Reshaping a minibinder against a Vibrio phosphatase

The starting design was a 64-residue helical minibinder set against mannosyl-3-phosphoglycerate phosphatase from Vibrio. No binding was measured, and every structure and outcome here was computed.

Target sequence: MLNRNQLPIIFTDLDGTLLDHDDYSAKPVEGLLKELKQAQIDVIPNTSKTFAELIELRTKLGLTCSFVIENGAAVYFPMSSFPEQPRDCVAKGEYWVKYFSLPRPHWQALLEKASLDFNGLFRAFYQMTTSELCKLTGLTYDNAMKANQRECGEPVYWLGDDVQKVAFIQHLEKQGAQVLQGGRFLHISDHNDKGQAMLWLLEQYQIDMPNQSMVSIALGDSQNDVAMLERAGIAVRIASKHHDKPILERTEGVIDSQAFGPRGWDQEIRALLSNHLLHSS

Starting binder: DDDFAPFDEDMKEAVEAFYKRQIGDEGYEALKANFTEEEFQVIQRNHFRHRFGPDWRDKLRALR

The binder's first two helices met the target helix carrying Pro105, His106, Ala109, Leu110 and Lys113. Its third helix lay across the target's loops and strands around Asp88 and Tyr99, and reached Asp190. Each candidate was compared with the reference, the best design up to that point, beginning with this one.

The first candidate combined Gly27Met in helix 2 with Val42Ile in helix 3, and underperformed in silico. Met27 settled against the target's Ala109 and Glu112, where glycine had only grazed Ala109. Ile42 kept valine's partners, Asp88, Cys89 and Val90. The added contact did not explain the decline, and neither mutation could be singled out.

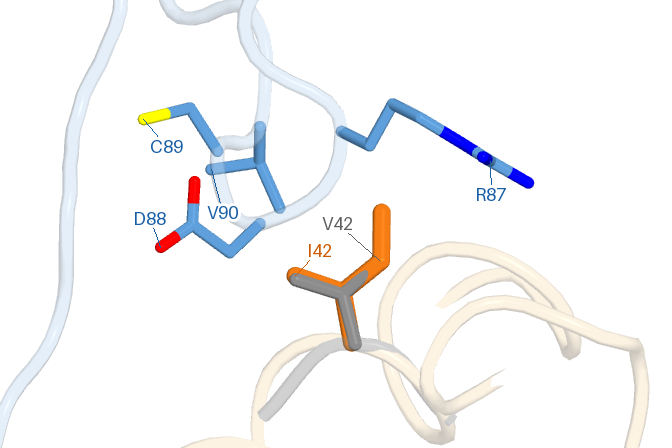
Val42Ile beside target Asp88, Cys89 and Val90, with the old side chain gray, the new one orange and target residues blue. The close-ups each come from a single predicted structure, whose polar contacts are dashed; some don't hold up in repeat predictions, and the text doesn't count them.

His47Ala with His50Leu, both in helix 3, was inferior by the score. Alanine still touched the target's Leu102 but could not replace histidine's hydrogen bond to Asp190. Leu50 rested against Phe100, His191 and Gln196, a closer fit than before. Removing two polar side chains near an aspartate and a glutamine may have cost more than that packing returned.

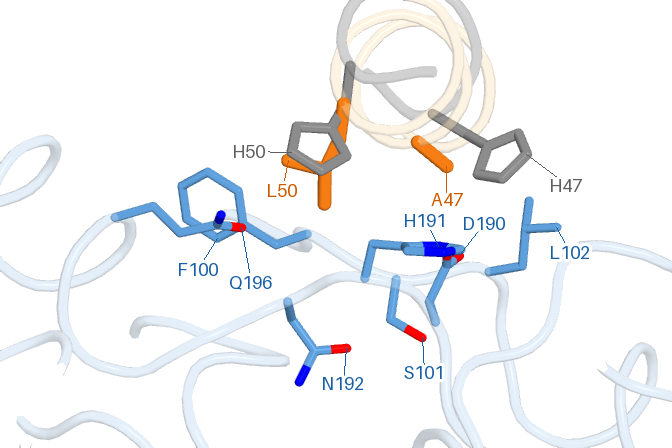
His47Ala and His50Leu with target Phe100, Leu102, Asp190, His191 and Gln196.

Asn46Gln, also in helix 3, underperformed by a wide margin in silico. Asparagine had hydrogen-bonded to the target backbone at Asp88 and Tyr99 while leaning on Lys98. With glutamine, the binder could no longer be placed reliably. The same amide on a side chain one carbon longer was apparently too much for this spot.

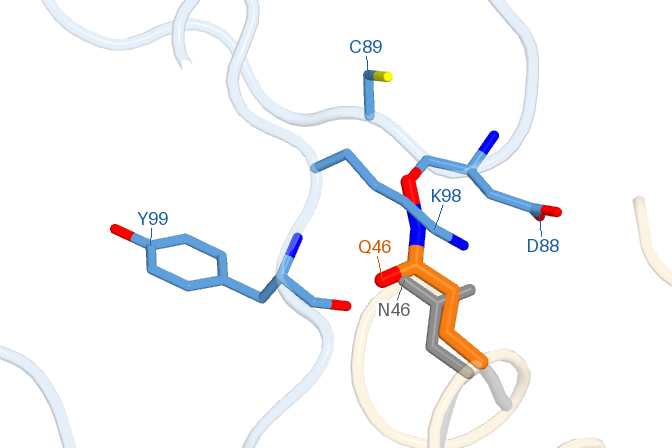
Asn46Gln with target Asp88, Cys89, Lys98 and Tyr99.

Phe35Met, in the loop before helix 3, came with Val42Gln, and the pair was inferior by the score. Met35 retained the contact with the target's Pro103. Gln42 touched only Asp88, letting go of Cys89 and Val90. The binder's Arg45 gained a salt bridge to Asp88, while Asn46 lost its hydrogen bond there. Either the missing aromatic ring or the new polar group could have been responsible.

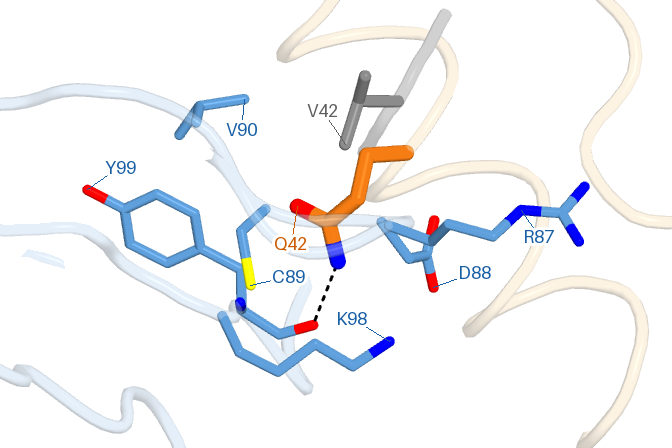
Val42Gln with target Asp88, Cys89, Val90 and Lys98.

The candidate carrying Asn46Trp and His50Gly was far inferior by the score, and its placement on the target was uncertain. Tryptophan put a large ring where asparagine had met the target backbone, and glycine removed a light contact with His191 and Gln196. Crowding at position 46 would fit the glutamine result, although glycine can also weaken a helix.

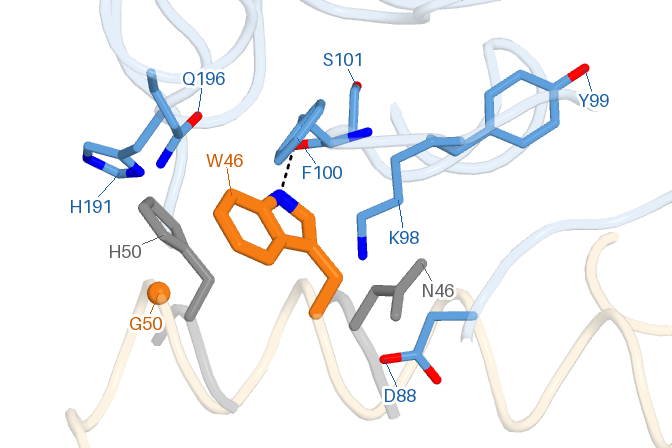
Asn46Trp and His50Gly with target Asp88, Lys98, Tyr99, His191 and Gln196.

Asn46Thr outperformed the reference in silico and replaced it. Threonine gave up both backbone hydrogen bonds, formed one to the target's Lys98, and nestled against Lys98 and Phe100. Asparagine's particular bonds were therefore dispensable. Taken with glutamine and tryptophan, this suggested a site with room for only a compact side chain, where threonine supplied both a hydroxyl and a methyl group.

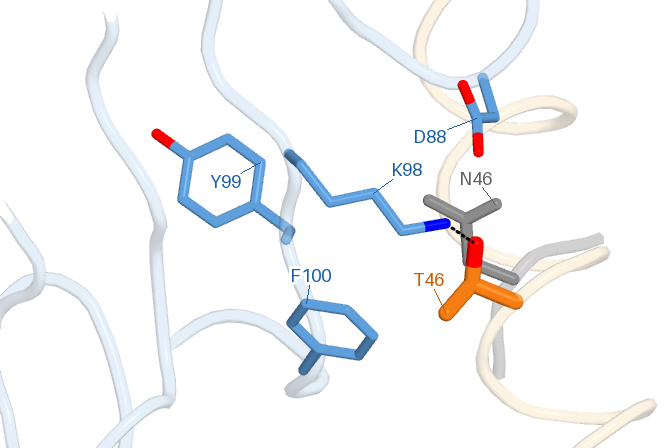
Asn46Thr with target Asp88, Lys98, Tyr99 and Phe100.

Ile23Thr in helix 1, together with Glu39Ile in helix 3, underperformed heavily in silico. Isoleucine at position 23 had spanned the target's His106, Ala109 and Leu110, and the smaller, more polar threonine no longer reached His106. Ile39 touched Val90 as glutamate had, but the binder's Val42 slipped off Cys89 and Val90. A poorer fit to the target helix was plausible, though the two mutations were not separated.

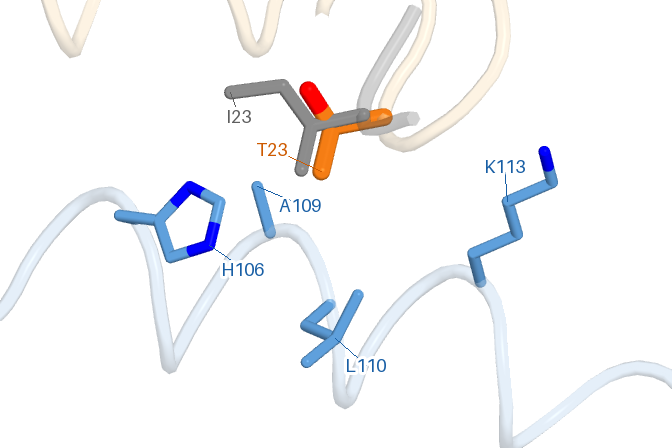
Ile23Thr with target His106, Ala109, Leu110 and Lys113.

Glu9Pro with His50Gln was superior by the score, and both were carried forward. Position 9, in helix 1, had no lasting target contact before or after. In the reference, His50 had hydrogen-bonded to the target's Gln196. Glutamine kept that bond and added one to the backbone of Phe100, its amide linking two parts of the target. That offered a likely explanation, but an effect of proline on the binder's own shape could not be excluded.

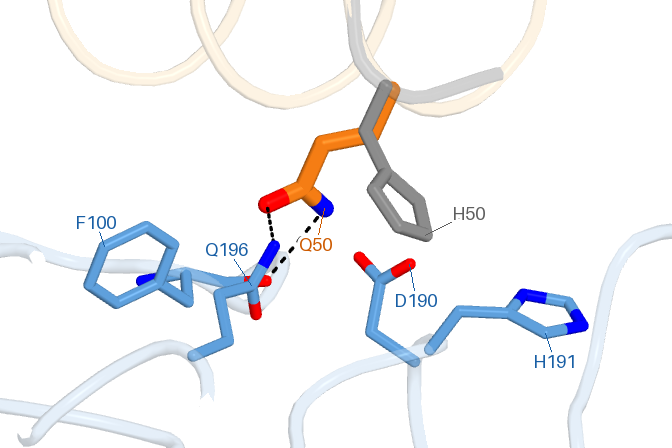
His50Gln with target Phe100, Asp190, His191 and Gln196.

Tyr19Met and Gln22Tyr, both in helix 1, left the score essentially unchanged and were not kept. Met19 held the target's Leu102 but lost His106. Tyr22 preserved the backbone hydrogen bond to Lys113, dropped Leu110, and lay against Gln175 instead of hydrogen-bonding to it. New contacts elsewhere, from the binder's Leu31 to Pro105 and Arg45 to Asp88, may have offset the losses.

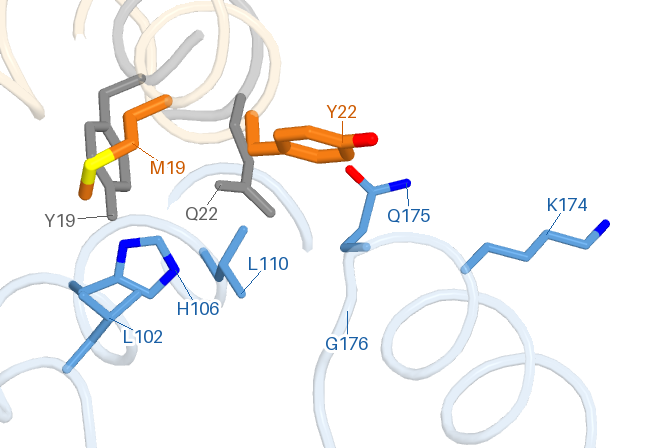
Tyr19Met and Gln22Tyr with target Leu102, His106, Leu110 and Gln175.

On its own, Ile23Leu was inferior by the score. Leucine touched the same target residues, His106, Ala109 and Leu110, but the binder's Tyr19 lost Leu102. New salt bridges from Arg45 and Arg49 to the target's Asp88 did not make up the difference. Since the two side chains are equal in size and both hydrophobic, isoleucine's branching pattern probably mattered.

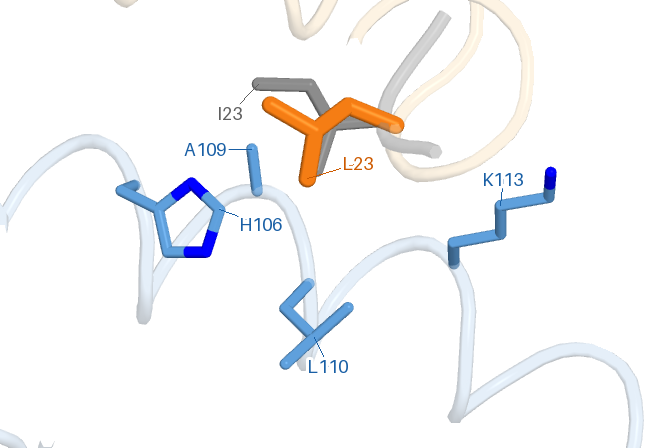
Ile23Leu with target His106, Ala109, Leu110 and Lys113.

Gln22Ile, paired with Leu31Met in helix 2, outperformed the reference in silico and took its place. Gln22 had touched the target's Leu110 and hydrogen-bonded to Lys113 and Gln175, whereas isoleucine only brushed those residues and His106. Met31 covered Pro103 and His106 just as leucine had. The contacts did not account for the gain or show which mutation produced it.

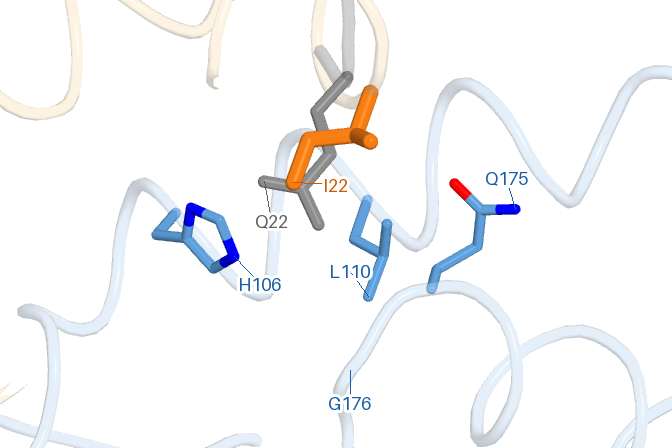
Gln22Ile with target His106, Leu110, Gln175 and Gly176.

His47Phe with Arg51Tyr, both in helix 3, was markedly inferior by the score. The binder adopted a different pose. Phe47 lay against the target's Pro103, having lost Leu102 and the hydrogen bond to Asp190. Arg51 had skimmed Gln175 and Gly176, but Tyr51 sat by Val90 and Lys92 and hydrogen-bonded to the Ala91 backbone. As with alanine at position 47, losing the Asp190 bond may have contributed, though neither replacement was tested alone.

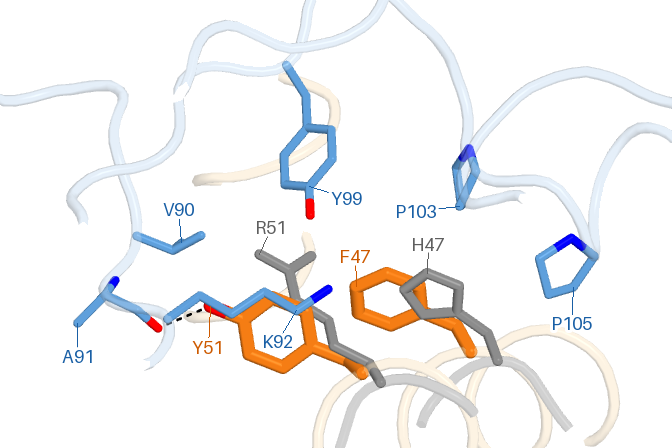
His47Phe and Arg51Tyr with target Val90, Ala91, Lys92 and Pro103, the old binder laid onto the new pose.

Combining Ile23His and Met31Phe gave a candidate that underperformed badly in silico. His23 hydrogen-bonded to the target's His106 and kept Ala109, but lost Leu110. Phe31 retained Pro103 and His106. A polar ring seemed a poor substitute for isoleucine's close hydrophobic fit, although the bulk of Phe31 may also have counted.

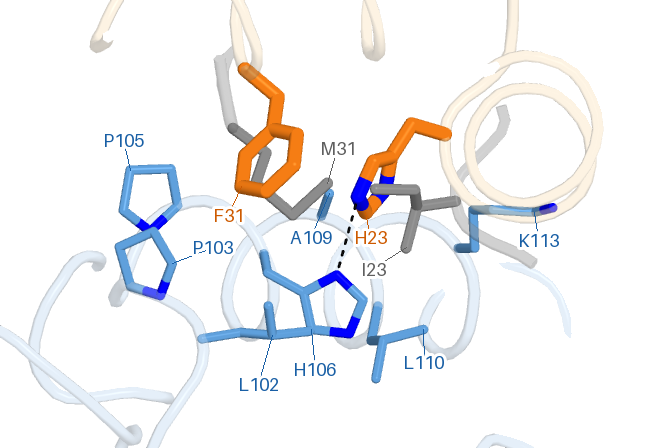
Ile23His and Met31Phe with target Pro103, His106, Ala109 and Leu110.

Val42Met was on a par with the reference by the score and was not adopted. Methionine touched the target's Asp88 but left Cys89 and Val90, while the binder's Arg45 formed a salt bridge to Asp88 and Thr46 gained contact with Lys98. Valine's extra contacts appeared replaceable, so their loss alone was unlikely to explain the earlier Val42Gln candidate.

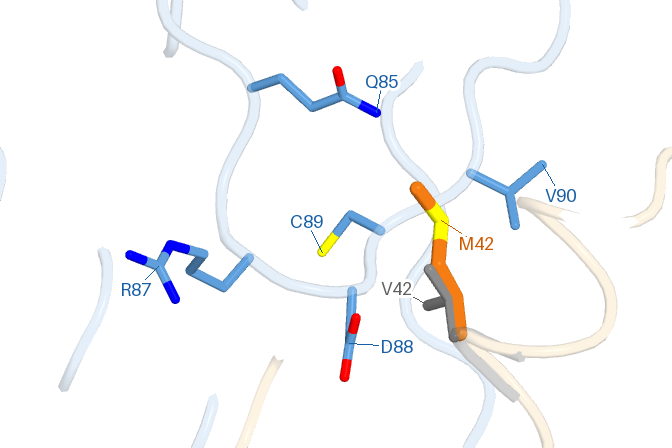
Val42Met with target Arg87, Asp88, Cys89 and Val90.

The best design overall carried Glu9Pro, Gln22Ile, Leu31Met, Asn46Thr and His50Gln. It was far superior to the start by the score, and its interface was predicted with confidence.

Final binder: DDDFAPFDPDMKEAVEAFYKRIIGDEGYEAMKANFTEEEFQVIQRTHFRQRFGPDWRDKLRALR

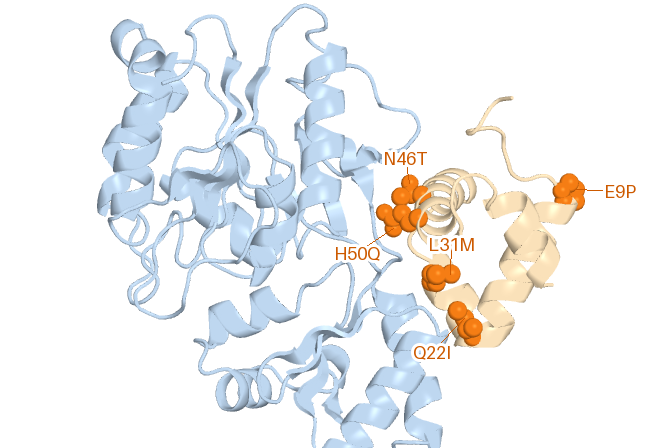
The whole final complex, with the target pale blue, the binder pale orange and side chains that differ from the start as orange spheres.

For this target, the predictions favored a hydrophobic cover over the stretch from Leu102 to Leu110. The binder's Ile23 was preferred against His106, Ala109 and Leu110, supported by Tyr19, Met31, Phe35 and Ile43. Along helix 3 they favored well-sized polar side chains: a compact threonine at position 46 for the target's Lys98 and Phe100, histidine at 47 for Asp190, and glutamine at 50 for Gln196 and the Phe100 backbone. Binder Phe4, Glu39 and Val42 covered the region from Arg87 to Val90, with methionine tolerated at 42, and position 22 did not need its hydrogen bonds. The predictions argued against longer or bulkier residues at 46, against leucine and probably polar residues at 23, and, more tentatively, against giving up the bond to Asp190. Extra contacts or salt bridges alone were no dependable guide to a better design.